Side-chain replacements in a minibinder directed at Endonuclease I

The target is Endonuclease I, or possibly one domain of it, with the sequence: MKKSSAQKAGYRSAFELNLAKSLANNNVSFEYESEKLSYVPKPRVYTPDFYLPDHSVYIEAKGYFDKSDRVKMQLIKEQYPDLDIRIVFLNARNKIYKGSKTSYGDWATRHNFEWAEKNIPADWYKEDG

The starting design is a minibinder of 63 residues: MENMSRAELLKRAEQSYGSGEFTAKIYSEQYGDLSEEERALYRLLIRRSFARYRAYMRAIAAQ

Here is the predicted structure of the unmutated complex.
Amino acid sequence: MKKSSAQKAGYRSAFELNLAKSLANNNVSFEYESEKLSYVPKPRVYTPDFYLPDHSVYIEAKGYFDKSDRVKMQLIKEQYPDLDIRIVFLNARNKIYKGSKTSYGDWATRHNFEWAEKNIPADWYKEDG
Amino acid sequence: MENMSRAELLKRAEQSYGSGEFTAKIYSEQYGDLSEEERALYRLLIRRSFARYRAYMRAIAAQ
């Protein structure tokens, strides 16, 4: 199997690599896949894509956001309600399933996740937004 | 909950109730496409959301 440029750089996807480069270019300290969050109903481990320690913000980058992803995020939010977990969608206008009126962004809003599309907004790591 | 303001408890209660309602809507819409395991997970999510709502409301009443 061929390794992508992102995989050679130690990332799971080109989207994640681009986000990491953006953080680095803006001099934001970050950690990639460093935090483990266990969740129920079965003991499972969730590893957010990024953690910004200076801001206590966890960031999940999603290209596709399927049923298992959505159940996981809900369980994590339920079990760690004080953690600040935000989602960056590659395409937030995608629907949660074929024929749905609900986009990924709509879903995230309705479940009270802060979210963005394509890029990590500067106001997530700057004091004045 | 002991150190939360009434305003914060109300906010969390509202969020929990809304999440429960929305999850139930999605569950109903997708029911036929869900496996037995997925159906159980959705029911658990829904149940816990409303239980959390009730817990926040009890905390408000105790103030």
């Amino acid at each position: 199997m061929k390794k992508s440029s992102a995989q050679k750089a130690g990332y799971r996807s080109a989207f994640e690599l681009n986000l990491a480069k953006s953080l680095a270019n803006n001099n934001v300290s970050f950690e990639y896949e460093s935090e483990k969050l266990s969740y129920v109903p079965k003991p499972r481990v969730y590893t957010p894509d990024f953690y910004l320690p200076d801001h206590s913000v966890y960031i999940e980058a999603k290209g596709y956001f399927d049923k298992s992803d959505r159940v996981k995020m809900q369980l994590i939010k339920e079990q760690y309600p004080d953690l600040d977990i935000r989602i960056v969608f590659l395409n937030a206008r995608n629907k949660i399933y074929k024929g749905s009126k609900t986009s990924y962004g709509d879903w995230a809003t309705r479940h009270n996740f802060e979210w963005a599309e394509k890029n990590i907004p500067a106001d997530w790591y700057k004091e004045d937004g | 909950m002991e150190n939360m303001s009434r305003a914060e408890l109300l906010k969390r209660a509202e969020q929990s109730y809304g999440s429960g309602e929305f999850t139930a809507k999605i569950y109903s819409e997708q029911y036929g496409d869900l496996s037995e395991e997925e159906r159980a997970l959705y029911r658990l999510l829904i149940r816990r959301s409303f239980a959390r709502y009730r817990a926040y409301m009890r905390a408000i009443a105790a103030q």

The site is mostly helical, and the binder meets it with two helices and their connecting loop. Helix 1 lies along target Ile96, Tyr97, Trp107, Arg110, His111 and Asn112, and also reaches target Gln74 and Asp82. Helix 2 covers a largely nonpolar patch around target Pro41, Val71 and Leu75, flanked by the charged target residues Lys67 and Glu78. The binder's loop sits beside that lysine.

All structures and effects on binding described here are predicted by computation, and none is measured in the laboratory. Each variant carries replacements in the binder and is compared with the reference, the best design up to that point, which is initially the starting design.

1. Phe22→Gln/Leu34→Tyr alters helix 1 and the loop. Phe22 rests against target Trp107, Arg110 and His111, and Leu34 against target Lys67. Predicted affinity falls sharply, and the reference is kept. The variant has no dependable modelled position on the target. Glutamine probably cannot supply the broad nonpolar face that a phenyl ring offers to aromatic neighbours, although the loop replacement may also contribute.

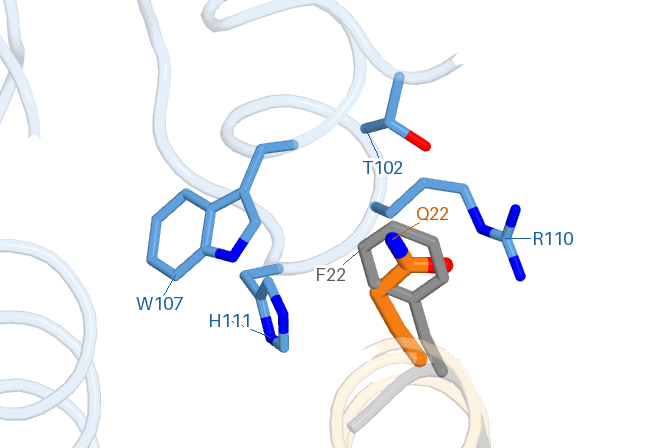
Phe22→Gln, overlaid on the reference pose, with the old side chain in gray, the new one in orange, and target Thr102, Trp107, Arg110 and His111 in blue. The close-ups each come from a single predicted structure, whose polar contacts are dashed; the discussion ignores those that don't recur across predictions.

2. In Gln15→Met/Leu44→Tyr, the helix 1 glutamine lies against target Asn112, while the helix 2 leucine only grazes target Pro41. Predicted binding is reduced, so neither replacement is retained. The modelled complex is too uncertain to show new contacts. Methionine may suit the polar asparagine less well than an amide does, or tyrosine may be too bulky for the edge of the interface.

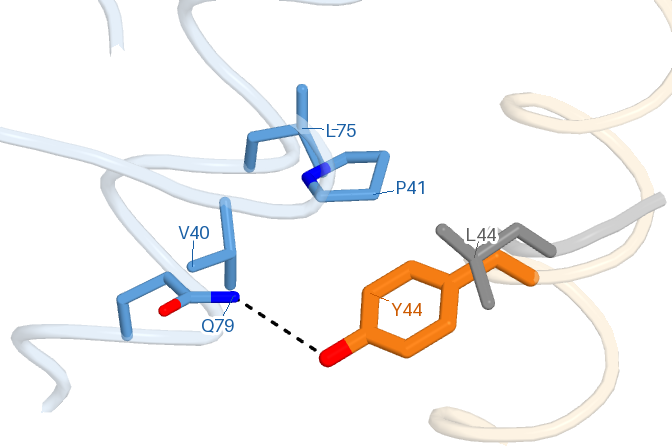
Leu44→Tyr beside target Val40, Pro41, Leu75 and Gln79.

3. Ser16→Val/Arg48→Ala changes a helix 1 serine with no persistent target contact and a helix 2 arginine that lies along target Glu78 and forms a salt bridge with it. Predicted affinity rises greatly, and this variant becomes the reference. Ala48 still touches the glutamate, without the salt bridge, and Val16 finds no lasting partner. Elsewhere, binder Gln15 gains a backbone hydrogen bond to target Asn112, binder Phe22 reaches target Thr102, and binder Arg52 meets target Pro81. A small, helix-favoring alanine may let the binder settle closer, with Arg52 still available to pair with the glutamate, but an effect of Val16 cannot be excluded.

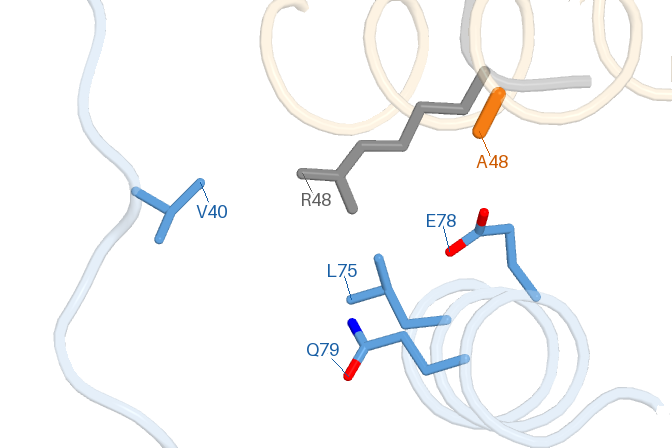
Arg48→Ala with target Val40, Leu75, Glu78 and Gln79.

4. Gln30→Glu/Ala55→Glu adds a negative charge to each helix. Gln30, late in helix 1, contacts target Tyr97, whereas Ala55 has no regular target partner. Predicted binding is improved, and both replacements pass into the reference. Glu30 keeps the tyrosine contact, leans on target Lys67 and forms a salt bridge with target Arg70. Glu55 makes no consistent contact, and binder Arg52 loses its hold on target Pro81. The likeliest explanation is that a carboxylate at position 30 complements this basic part of the site.

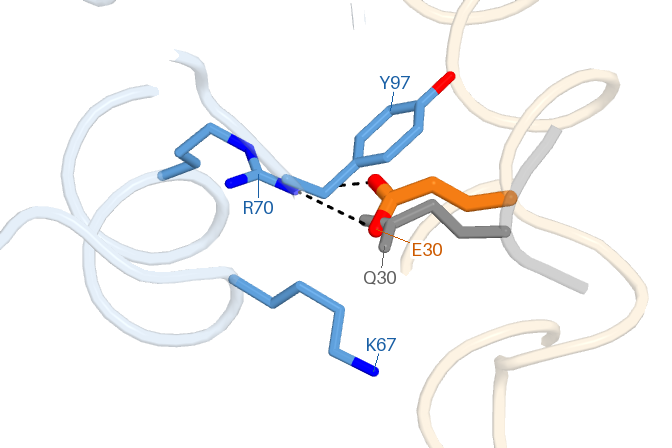
Gln30→Glu with target Lys67, Arg70 and Tyr97.

5. Glu29→Ile/Glu36→Tyr replaces two acidic residues. Glu29 in helix 1 is hydrogen-bonded to target Tyr97, and Glu36 in helix 2 has no sustained target contact. The result is a large fall in predicted affinity, and the reference stands. No reliable binding arrangement emerges. The isoleucine side chain cannot form a hydrogen bond, which makes position 29 the more probable cause, though the two effects are not separated.

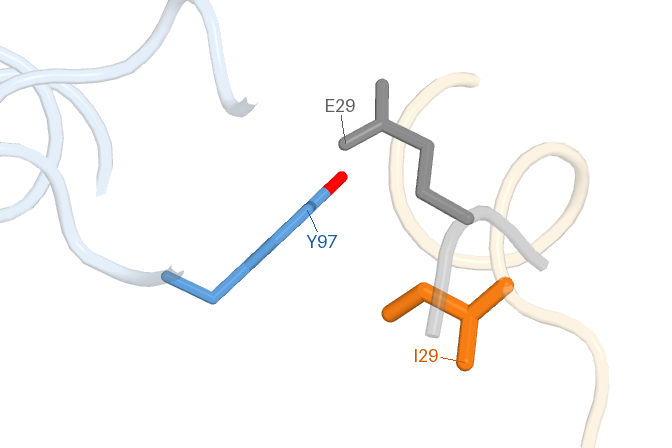
Glu29→Ile next to target Tyr97, with the variant overlaid on the reference pose.

6. Ser19→Trp/Phe22→Leu affects adjacent turns of helix 1. Ser19 touches and hydrogen-bonds to target His111, and Phe22 sits among target Thr102, Trp107, Arg110 and His111. Predicted binding is strongly reduced, and the variant is set aside. Its placement on the target is uncertain. Tryptophan may crowd a space that fits serine, while leucine, although hydrophobic, lacks the flat surface of the ring it replaces.

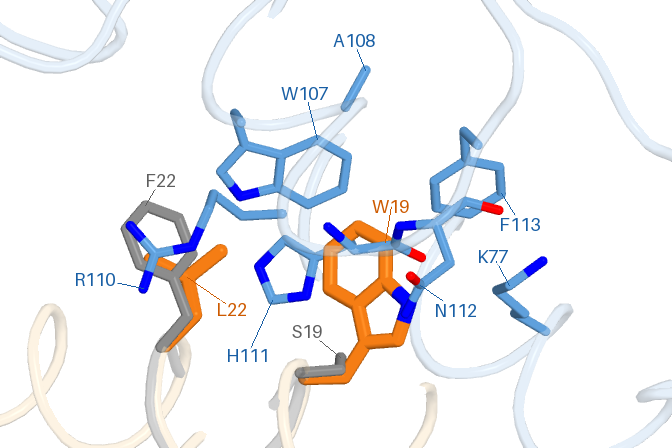
Ser19→Trp/Phe22→Leu superposed on the reference pose, among target residues including Trp107, Arg110, His111 and Asn112.

7. Ile26→Gln/Glu36→Gln places a glutamine in each helix. Ile26 in helix 1 makes a nonpolar contact with target Ile96, and Glu36 has no stable partner on the target. Predicted affinity falls, leaving the reference in place. Gln26 only brushes target Ile96, Gln36 remains unengaged, and binder Glu30 no longer leans on target Lys67. The loss plausibly comes from setting a polar amide against a hydrocarbon side chain.

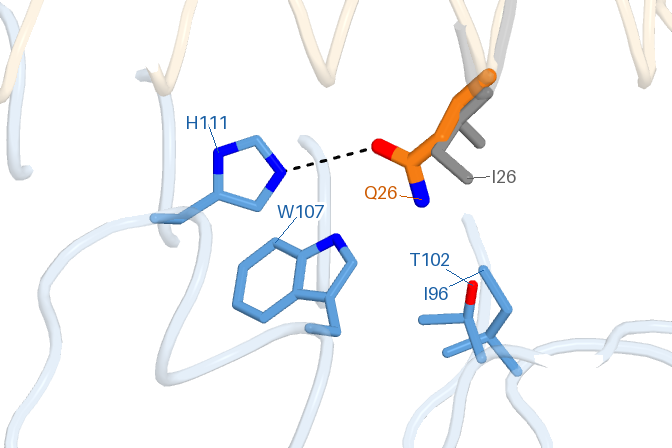
Ile26→Gln with target Ile96, Thr102, Trp107 and His111.

8. Leu34→Met/Ala40→Arg changes the loop leucine that rests on target Lys67 and a helix 2 alanine with no persistent target contact. Predicted affinity rises, making this variant the reference. Met34 has only a glancing contact with the lysine, and Arg40 gains no steady partner. Binder Tyr42 now lies against target Val71, while binder Glu30 loses its close packing with target Lys67 but pairs with it by charge. These contacts do not clearly explain the gain, although a more flexible side chain in the loop might let helix 2 adjust.

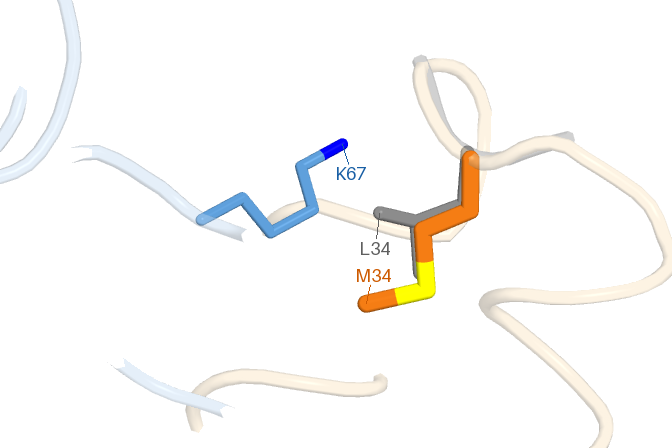
Leu34→Met beside target Lys67.

9. Glu29→Tyr/Glu30→Ser replaces neighbouring glutamates in helix 1. Glu29 hydrogen-bonds to target Tyr97, and Glu30 touches that ring while forming salt bridges with target Lys67 and Arg70. There is a steep drop in predicted affinity, and both glutamates stay. The variant cannot be placed with confidence. Removing negative charge beside the basic patch is a likely cause, and the result agrees with variant 5 in suggesting a role for Glu29.

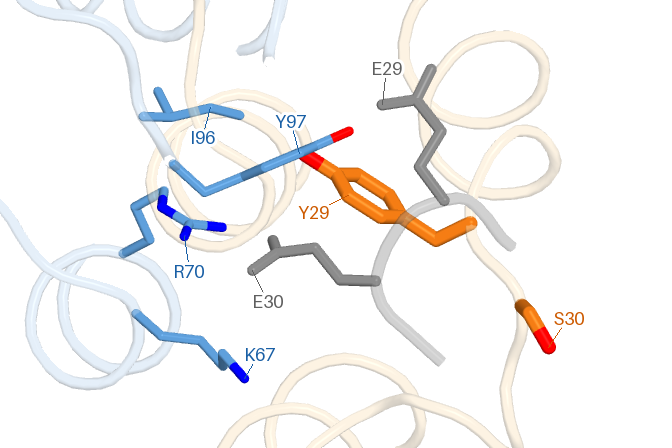
Glu29→Tyr/Glu30→Ser overlaid on the reference pose, with target Lys67, Arg70, Ile96 and Tyr97.

10. In Arg12→Trp/Leu41→Ala, the helix 1 arginine forms a salt bridge with target Asp82, and the helix 2 leucine fits against target Pro41 and Val71. Predicted binding is greatly reduced, so the reference is unaltered. No well-defined complex is obtained. Tryptophan cannot preserve the charge pair, and alanine is probably too short to fill the leucine's space; either could account for the loss.

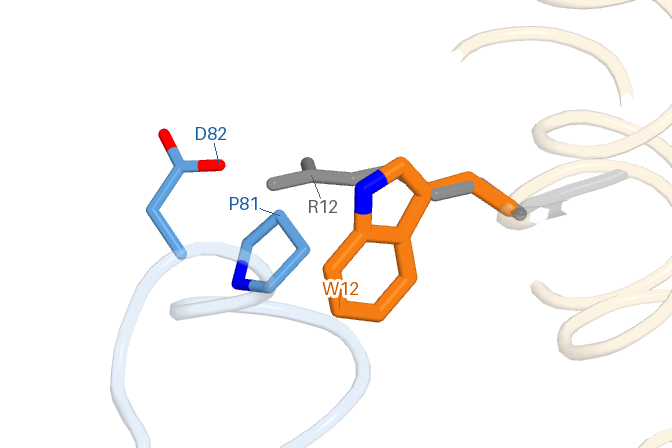
Arg12→Trp near target Pro81 and Asp82, superposed on the reference pose.

11. Lys11→Arg/Glu14→Arg concerns two helix 1 residues, neither in regular contact with the target. Predicted binding is essentially unchanged, and the replacements are not adopted. Neither arginine acquires a lasting target partner, which is probably why even the charge reversal at position 14 matters so little.

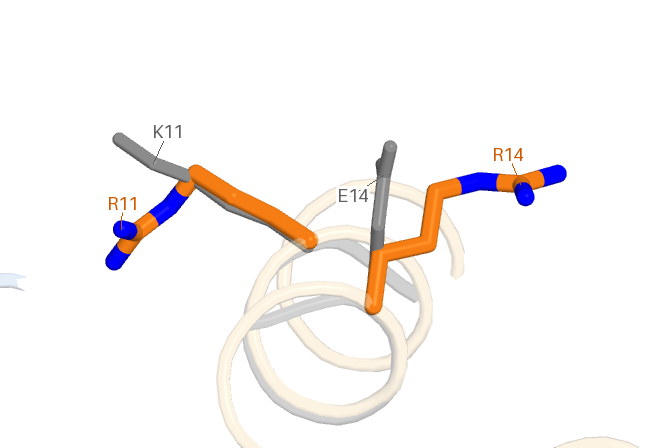
Lys11→Arg/Glu14→Arg, with no target residue near enough to be drawn.

12. Leu10→Glu/Ser28→Lys introduces opposite charges at helix 1 positions that have no consistent target contact. Predicted affinity stays about level, and the reference is retained. The new side chains also remain unengaged, suggesting that these positions tolerate charge because they lie outside the contact surface.

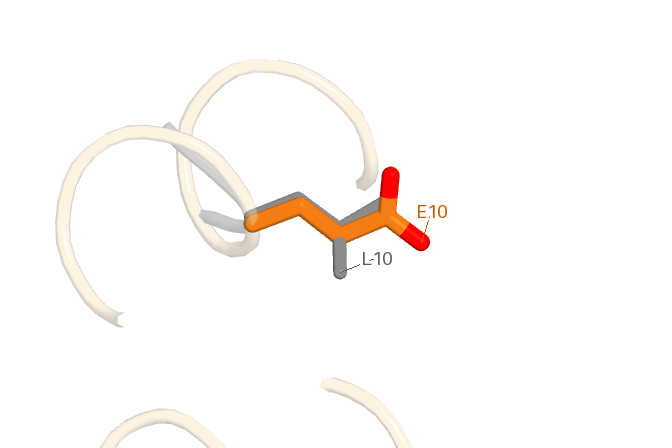
Leu10→Glu, with no target residue within drawing range.

13. Leu45→Lys/Ser49→Asp alters successive turns of helix 2. Leu45 nestles among target Val71, Gln74 and Leu75, while Ser49 just reaches target Glu78. Predicted affinity falls steeply, and the variant is discarded. Its binding geometry is unresolved. Lysine would bring a charge into a mostly nonpolar patch, and aspartate would approach another acid, so both replacements may be unfavorable.

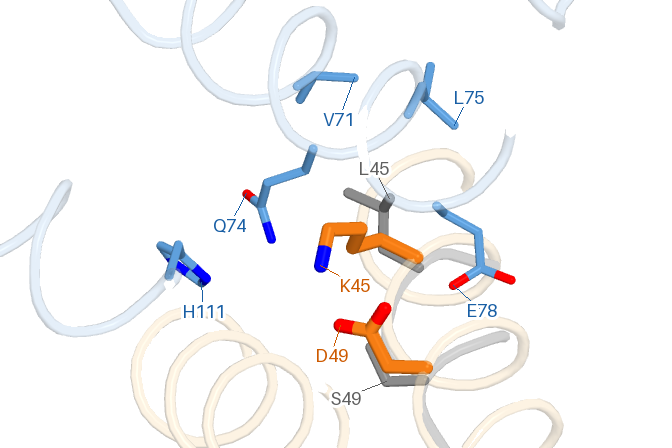
Leu45→Lys/Ser49→Asp overlaid on the reference pose, with target Val71, Gln74, Leu75, Glu78 and His111.

14. Glu30→Gln/Met34→Tyr restores the original residue at position 30 and puts a ring in the loop. Glu30 pairs with target Lys67 and Arg70 and touches target Tyr97, and Met34 skims the same lysine. Predicted binding is reduced, and the reference holds. Gln30 keeps the tyrosine contact but loses the salt bridges, while Tyr34 lies against target Lys67. Together with variant 4, this points to the value of negative charge at position 30, although neither comparison isolates it.

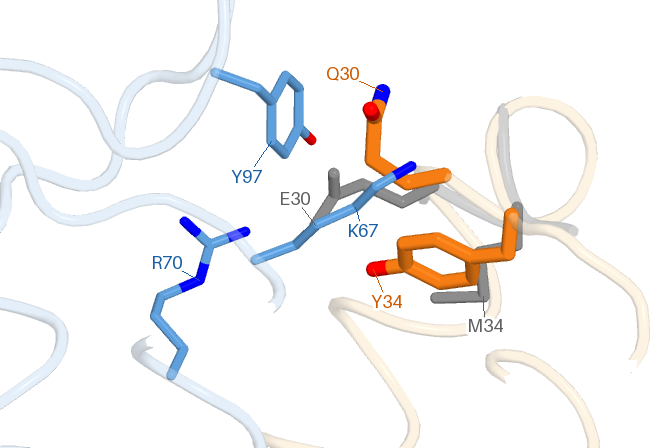
Glu30→Gln/Met34→Tyr with target Lys67, Arg70 and Tyr97.

15. Leu41→Gln/Arg52→Glu lies wholly in helix 2. Leu41 contacts target Pro41 and Val71, and Arg52 holds target Glu78 through a salt bridge and a hydrogen bond to its backbone. A large reduction in predicted binding follows, and neither replacement is kept. The modelled pose is unreliable. Glu52 would probably repel the target glutamate, and Gln41, like the alanine of variant 10, would offer less nonpolar surface.

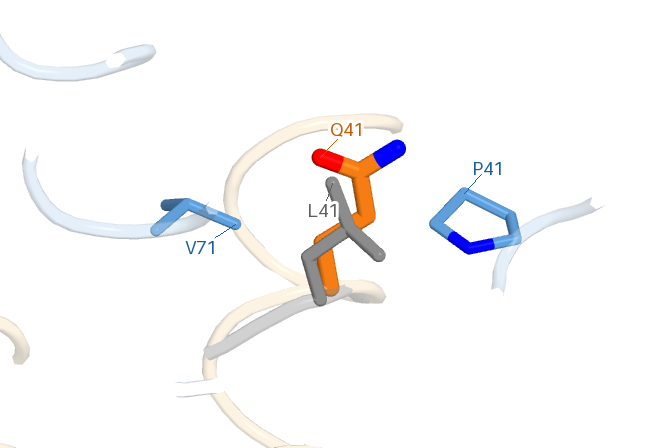
Leu41→Gln beside target Pro41 and Val71, superposed on the reference pose.

16. Phe22→Tyr/Leu44→Met changes the helix 1 ring that sits among target Thr102, Trp107, Arg110 and His111, and a helix 2 leucine that now grazes target Leu75. Predicted affinity falls sharply, so the reference remains. Tyr22 keeps the same neighbours and adds a hydrogen bond to target Thr102, while Met44 has no persistent target contact. The contacts do not explain so large a loss. Burying a hydroxyl might cost more than its hydrogen bond returns, or Leu44, also replaced in variant 2, may matter more than its light contact suggests.

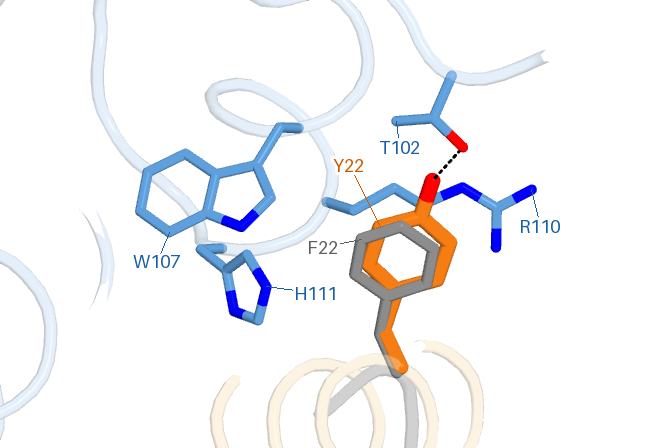
Phe22→Tyr with target Thr102, Trp107, Arg110 and His111.

The best design overall is variant 8, which accumulates Ser16→Val/Gln30→Glu/Leu34→Met/Ala40→Arg/Arg48→Ala/Ala55→Glu. Its interface is modelled with confidence, and its predicted binding is greatly improved over that of the starting design.

Its sequence is: MENMSRAELLKRAEQVYGSGEFTAKIYSEEYGDMSEEERRLYRLLIRASFARYREYMRAIAAQ

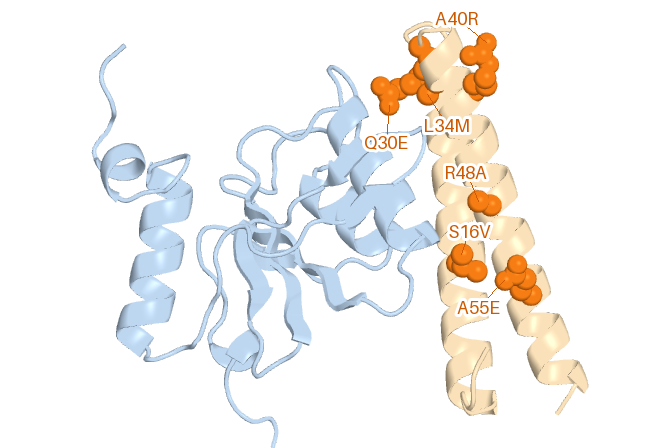
The whole final complex, with the target in pale blue, the binder in pale orange and the side chains that differ from the start as orange spheres.

Against this target, the predictions favor a nonpolar centre bordered by matched polar groups. The centre consists of a phenyl ring at binder position 22 against target Trp107 and His111, an aliphatic side chain at 26 against target Ile96, and leucines at 41 and 45, joined by Tyr42, around target Val71. At the border, the favored design sets its Glu30 and Glu38 by the basic patch of target Lys67 and Arg70, its Arg12 opposite target Asp82, and its Arg52 opposite target Glu78. Binder Ser19, Thr23 and Glu29 supply hydrogen bonds to target His111, Gln74 and Tyr97, respectively. Alanine at binder position 48 and methionine at 34 accompany predicted gains, whereas positions 10, 11, 14 and 28 appear tolerant.

Because the replacements come in pairs, each single-position preference is an inference. With that limit, the predictions argue against polar or shortened side chains in the binder's nonpolar centre, bulk at position 19, loss of the acids at 29 and 30 or the arginine at 12, and negative charge facing target Glu78.